Our target was a DUF4262 domain-containing protein from Actinomycetes. The site on it was a β-strand available for backbone pairing, together with the loop after it and the helices on either side.

The target sequence: MTTQIVRRHGWAVQYVSGEGTAPPFAYTVGLFGLNHPELIVFGLDYSSSLALLNYMGSKVKENRDFSPGEVIAWEGTDTRVRIDALPRPAELLFAANRYFQRPDEASVPALQLTWDIDGAFPGEPGYSKPDWLQPRPGAARQ

The starting design, a 63-residue minibinder: MINPEDFELSEKEIAFAKKYGRKLVTFFPDEDEEDEDGNEVLYAFIYDPKTDEYKLIKLPTIN

Structure prediction before any mutation:
């Protein structure tokens, strides 16, 4: 049961496979119990998703409190991670809301981990991947 | 130790997976097992909406 994983490791990881231009994504289940939003990442394969979420989750377990706008180095890699707001987490984090028994209107909160490629985040000049790979639902619409 | 029945997906999760053709994967370690290098063994519990089947597979460790 997810409960046993969360109790022993502080969080579990749920991964959703990609299909066409719907990117794969993964999120934590359990960080809300540590008084922190859950974390979600798009566009990474399962092994990279797991590595990133476990890295970030361990920082949360050590009392790091992430906020939108922060940019951090993913230690041991050439990748930076930007923390972005995630509106409407109930549309994506089904397993987290199942675990915490939260209805859609009172969903667990979540933050998006946006990763860069060669120094460019999605939406910046030089970003070399399709825009759909990392959706930006928290970005202001123009 | 790890019981696949403990990974009950809700009807909402199954419906989402089927509607969009997307596999759902839960990752968990097996604390009683170690690989050749002494790392925890990692398992994935996979729901495949195209076949409506569940699989439990052992993953290579991430080091």
């Amino acid at each position: 049961m997810t409960t046993q994983i969360v109790r022993r490791h502080g969080w579990a990881v749920q991964y959703v496979s990609g299909e066409g231009t719907a990117p794969p994504f993964a999120y934590t289940v359990g960080l809300f119990g540590l008084n922190h939003p859950e974390l979600i990442v798009f566009g990474l394969d399962y092994s990279s998703s797991l590595a990133l979420l476990n890295y970030m989750g361990s920082k949360v377990k050590e009392n790091r409190d992430f906020s939108p706008g922060e940019v951090i180095a993913w230690e041991g890699t050439d990748t930076r991670v930007r923390i972005d707001a995630l509106p409407r987490p109930a549309e994506l984090l089904f397993a987290a809301n199942r675990y915490f028994q939260r209805p859609d209107e009172a969903s667990v909160p979540a933050l998006q981990l946006t990763w860069d490629i060669d120094g460019a985040f999605p939406g910046e000049p030089g970003y070399s991947k399709p825009d759909w790979l990392q959706p930006r639902p928290g970005a202001a619409r123009q | 130790m790890i019981n696949p029945e403990d990974f009950e997906l809700s009807e909402k999760e199954i419906a989402f997976a089927k509607k969009y053709g997307r596999k759902l994967v839960t990752f968990f370690p097996d604390e009683d097992e170690e690989d050749e290098d002494g790392n925890e063994v990692l398992y994935a519990f996979i729901y495949d909406p195209k076949t409506d089947e569940y699989k439990l597979i052992k993953l290579p460790t991430i080091n």

At the outset, the binder's first strand ran along target V13 to S17, its helix lay against target F94 and R98, and its R22 reached into the target loop. All structures and shifts in binding described here came from computation, and none was checked by experiment.

## Candidate 1

Adding I2F, G21N and T26M was predicted to tighten binding. Binder N21 hydrogen-bonded to target E19, which glycine had only grazed. Binder M26 traded a hydrogen bond to target Q14 for packing, while binder F2 found no lasting partner. The credit could not be divided, and all three went into the running best.

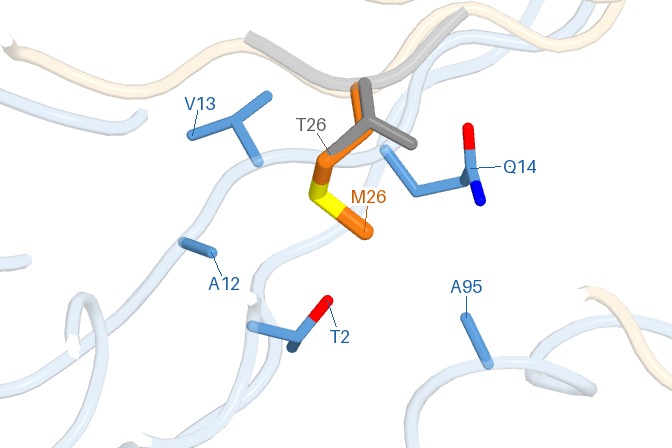
T26M near target A12, V13 and Q14, with the old side chain gray, the new one orange and target residues blue. These views use one predicted model apiece and draw its polar contacts as dashes; the text goes by what most predictions agree on, which may be fewer bonds.

## Candidate 2

The F27L and F45M variant seemed, as modelled, to bind less strongly than the running best. The smaller leucine kept the backbone pairing with target V13 but lost touch with target Y15, a plausible cost. Binder position 45 had no steady contact either way.

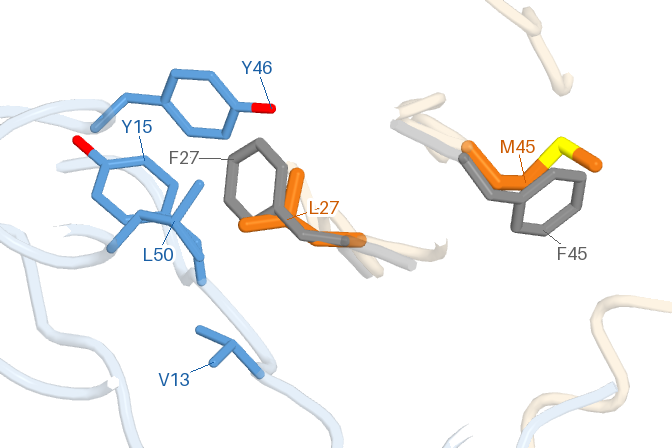
F27L and F45M, with target V13, Y15, Y46 and L50.

## Candidate 3

Relative to the running best, F27L, F45M and I62L weakened the predicted interaction. This time binder L27 lost both target Y15 and Y46. Binder L62 kept target L50 and exchanged A51 for S47, which apparently did not make up for the thinner packing.

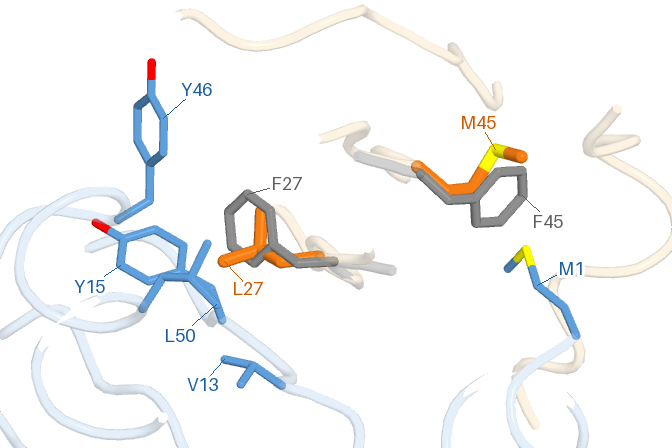
F27L and F45M, with target M1, V13, Y15, Y46 and L50.

## Candidate 4

The computed outcome for K12F with M26T was a loss. Binder F12 still leaned on target F94 but, being uncharged, gave up the salt bridge to target D104. Binder position 26 went back from packing against target Q14 to hydrogen bonding with it. Either substitution could have been responsible.

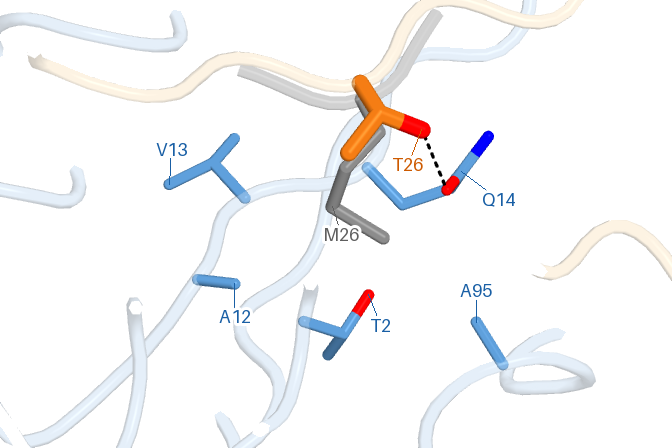
M26T, with target A12, V13 and Q14.

## Candidate 5

Given Y20N, K23R and E40R, the binder was expected to bind much as before. Its position 23 held target S17 through the backbone, which arginine could do as well as lysine, and its positions 20 and 40 were peripheral. Some contacts shifted elsewhere, and the running best stayed.

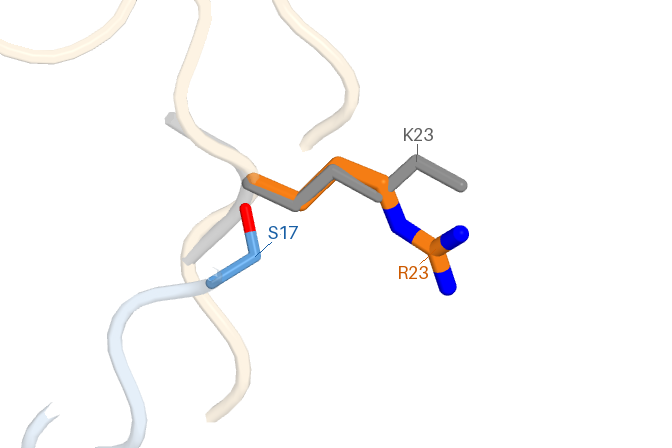
K23R beside target S17.

## Candidate 6

Adding N21G, K23P and I62L was predicted to make binding far weaker. The binder could not be placed reliably, so only the old contacts offered clues. Proline lacks a backbone NH and may have disrupted the pairing with target S17, while glycine removed the side chain that had engaged target E19.

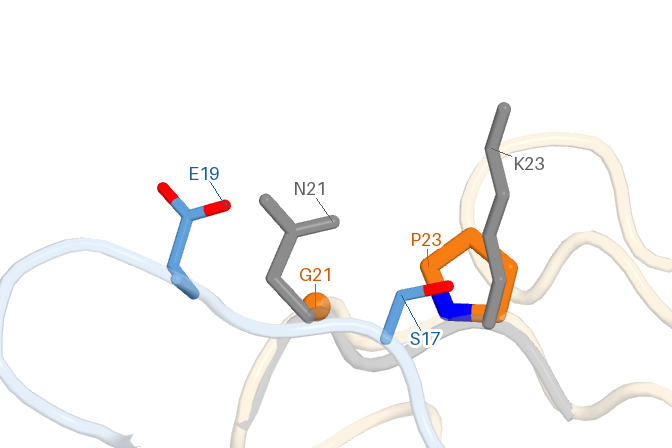
K23P and N21G, with target S17 and E19.

## Candidate 7

The E13P, R22E and L59F variant appeared, by computation, to bind far less strongly, and its placement was uncertain. Binder R22 had donated hydrogen bonds to the backbone of target S17 and P23, which a glutamate side chain cannot do. Proline removed the charge that had paired with target R98 and may also have distorted the binder's helix. Binder L59 had only brushed target Y46.

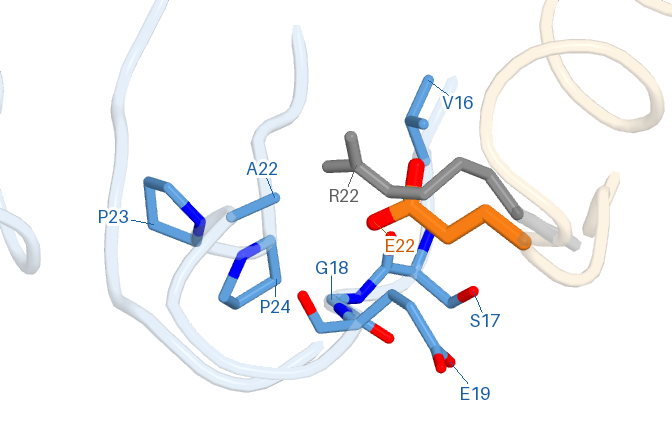
R22E laid onto the earlier design's pose, with target V16, S17 and P23.

## Candidate 8

Against the running best, E13H, R22F, V25I and F27V made the modelled interaction much weaker. No dependable complex emerged. Phenylalanine could not replace arginine's hydrogen bonds to the target loop, histidine lacked the negative charge for target R98, and valine was probably too short for the patch around target Y46 and L50. Any of these might have mattered.

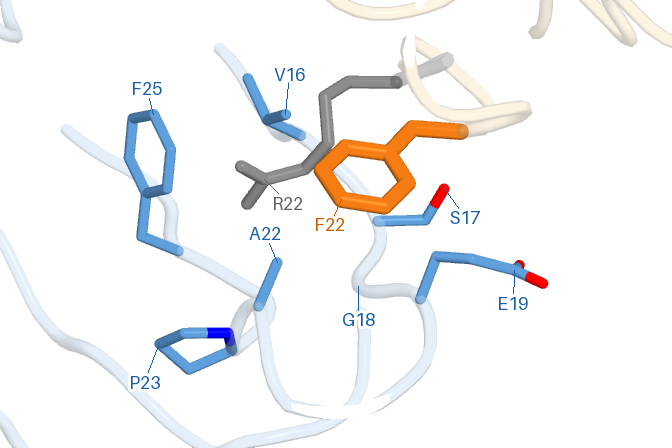
R22F, with target V16, S17, P23 and F25.

## Candidate 9

For E8Q, R22H, V25L and E31F, the predicted outcome was a large loss. With no trustworthy structure, the reasons remained guesses. Histidine may have been too short to bridge target S17 and P23, and binder F31 had no charge for the old salt bridge to target R8.

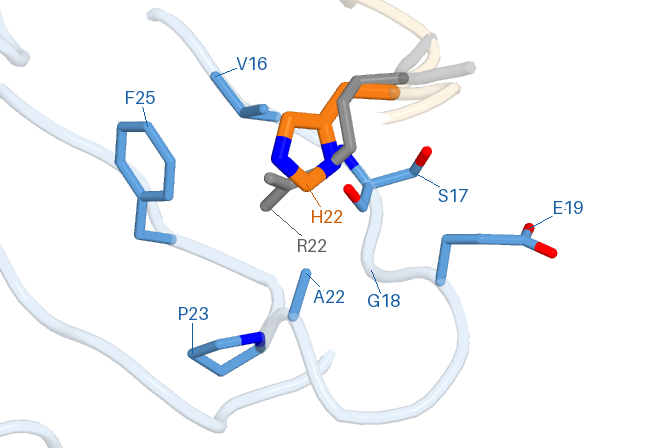
R22H, with target V16, S17, P23 and F25.

## Candidate 10

With K12R and R22K, the binder was expected to bind far worse, even though both charges were preserved. Binder R12 kept target F94 and D104 and added a hydrogen bond to the backbone of target A90. Binder K22 still bonded to target S17 but lost P23, and binder I62 slipped off target L50. Suspicion fell mainly on R22K, since lysine cannot span acceptors as arginine's broad guanidinium can, but it was not tested alone.

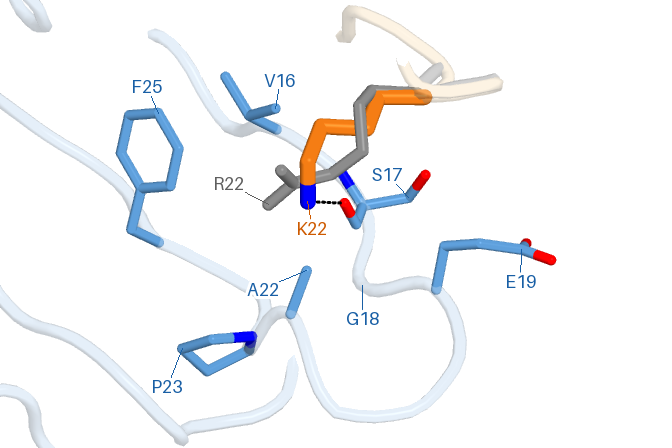
R22K, with target V16, S17, P23 and F25.

## Candidate 11

Adding S10T and N21R made little difference to predicted binding. Binder T10 settled against target R98, while binder R21 stayed against target E19 without asparagine's hydrogen bond. Gains and losses may have cancelled, and neither substitution was kept.

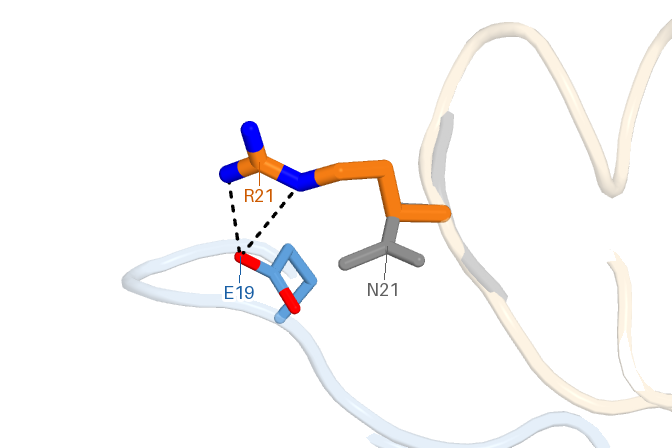
N21R beside target E19.

## Candidate 12

The M1S and D6E variant seemed, as modelled, to bind more strongly than the running best, and replaced it. Glutamate, one carbon longer than aspartate, rested against target M1, although binder F7 lost that same partner. Binder position 1 made no lasting contact before or after, so the contacts did not clearly explain the gain.

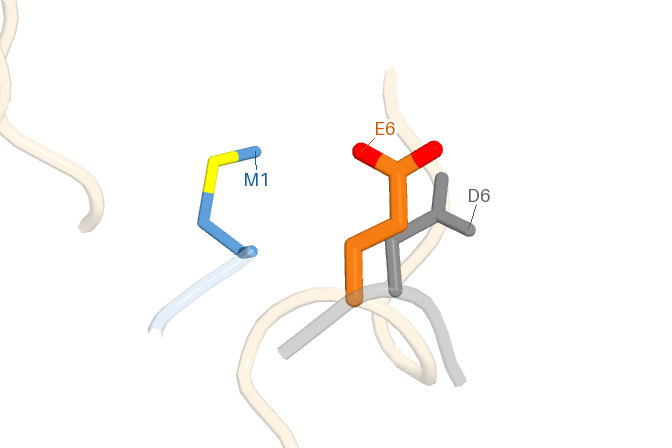
D6E beside target M1.

## Candidate 13

Relative to the running best, Y54K and I62L left the computed interaction about the same, and were not kept. Binder position 54 had no steady partner, and position 62 let go of target S47, suggesting that this contact counted for little.

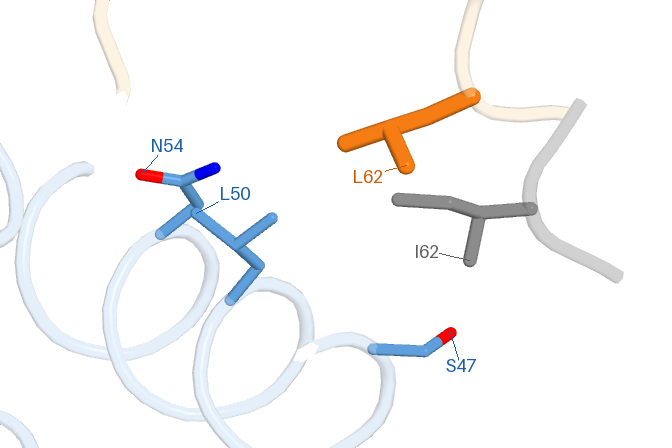
I62L, with target S47, L50 and N54.

## Candidate 14

The predicted outcome for F7N, R22Y, K23T and L24R was a heavy loss, with no reliable placement of the binder. Tyrosine probably could not reproduce arginine's hold on the target loop, and L24R put a charge where leucine had covered the hydrophobic target V16.

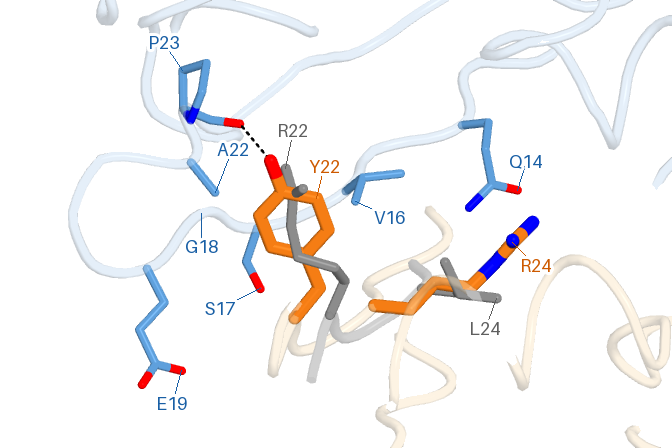
R22Y and L24R, with target Q14, V16, S17 and P23.

## Candidate 15

Given F27L, P29V, F45M and Y54K, the binder was expected to bind better, and this became the running best. Here binder L27 kept all of phenylalanine's partners, target V13, Y15, Y46 and L50. Binder V29 gave up proline's contact with target H9, and binder K54 stayed uninvolved. The binder's M45 and F7 met target M1 and its F2 reached target Q4 and I5, while its E6 and M26 left target M1 and Q14, respectively.

Recall that F27L and F45M had fared worse in candidates 2 and 3. Removing the proline may have let the strand settle differently, but Y54K and the inherited M1S and D6E were also new since then.

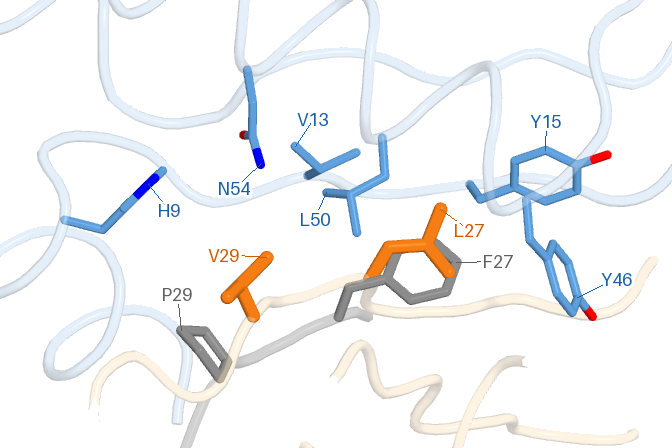
F27L and P29V, with target H9, V13, Y15, Y46 and L50.

## Candidate 16

Adding S1M, F2I, N21G and M26T, all returns to starting residues, was predicted to weaken binding greatly. Binder I2 lost target Q4 and I5, and binder G21 lost the hydrogen bond to target E19. Binder T26 bonded to target Q14, whereas methionine had nestled among target M1, T2 and A12. The residues from candidate 1 thus seemed to remain valuable as a group.

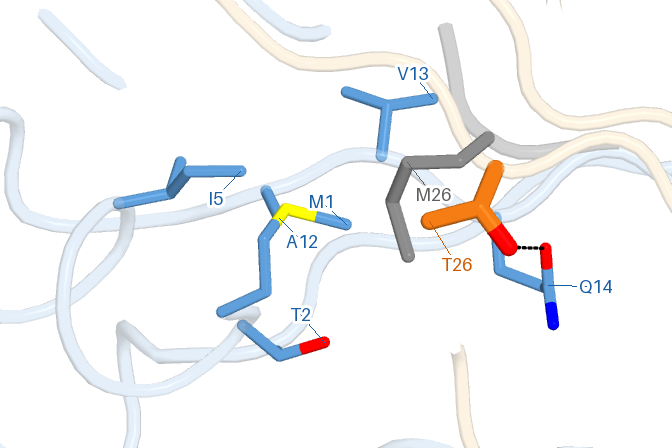
M26T, with target M1, T2, A12 and Q14.

## Candidate 17

The D32E, M45F, I46V and P60G variant appeared, in the prediction, to bind less strongly than the running best. Binder E32 lost aspartate's salt bridge to target R8 despite having the same charge, perhaps a matter of length. Binder F45 still met target M1, while binder V46 and G60 lost faint contacts with target Y46 and S47.

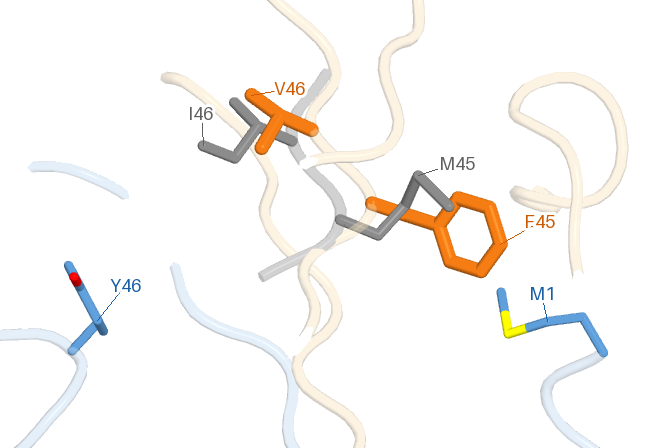
M45F and I46V, with target M1 and Y46.

## What the predictions favored

The best design overall was candidate 15, predicted to bind far better than the start, in a confidently modelled complex. It carried M1S, I2F, D6E, G21N, T26M, F27L, P29V, F45M and Y54K.

Its sequence: SFNPEEFELSEKEIAFAKKYNRKLVMLFVDEDEEDEDGNEVLYAMIYDPKTDEKKLIKLPTIN

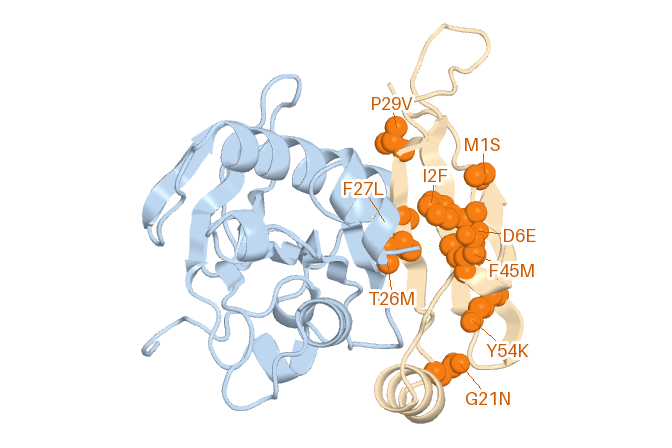
The final complex, with the target pale blue, the binder pale orange and side chains that differ from the start as orange spheres.

So what did this target want? The predictions favored a binder whose backbone at 23, 25 and 27 paired with target S17, Y15 and V13, with hydrophobic side chains from 24 to 27. Phenylalanine served at binder position 27, and leucine did so only in the right company. Just before that strand, they favored arginine at 22, bridging the target loop's backbone. Every candidate that replaced it fared far worse, although each carried other substitutions too.

Around that core, the best design set its K12, E13 and F16 against target F94, with salt bridges from its K12, E13 and D32 to target D104, R98 and R8. Its N21 hydrogen-bonded to target E19, and its nonpolar F2, M26 and M45 covered the target's N-terminal end. Binder positions 20, 40, 54 and 62 looked tolerant. The predictions argued against replacing binder R22, even with lysine, and more tentatively against proline at 13 or 23, a charge at 24, and giving up the salt bridges to target D104 and R98.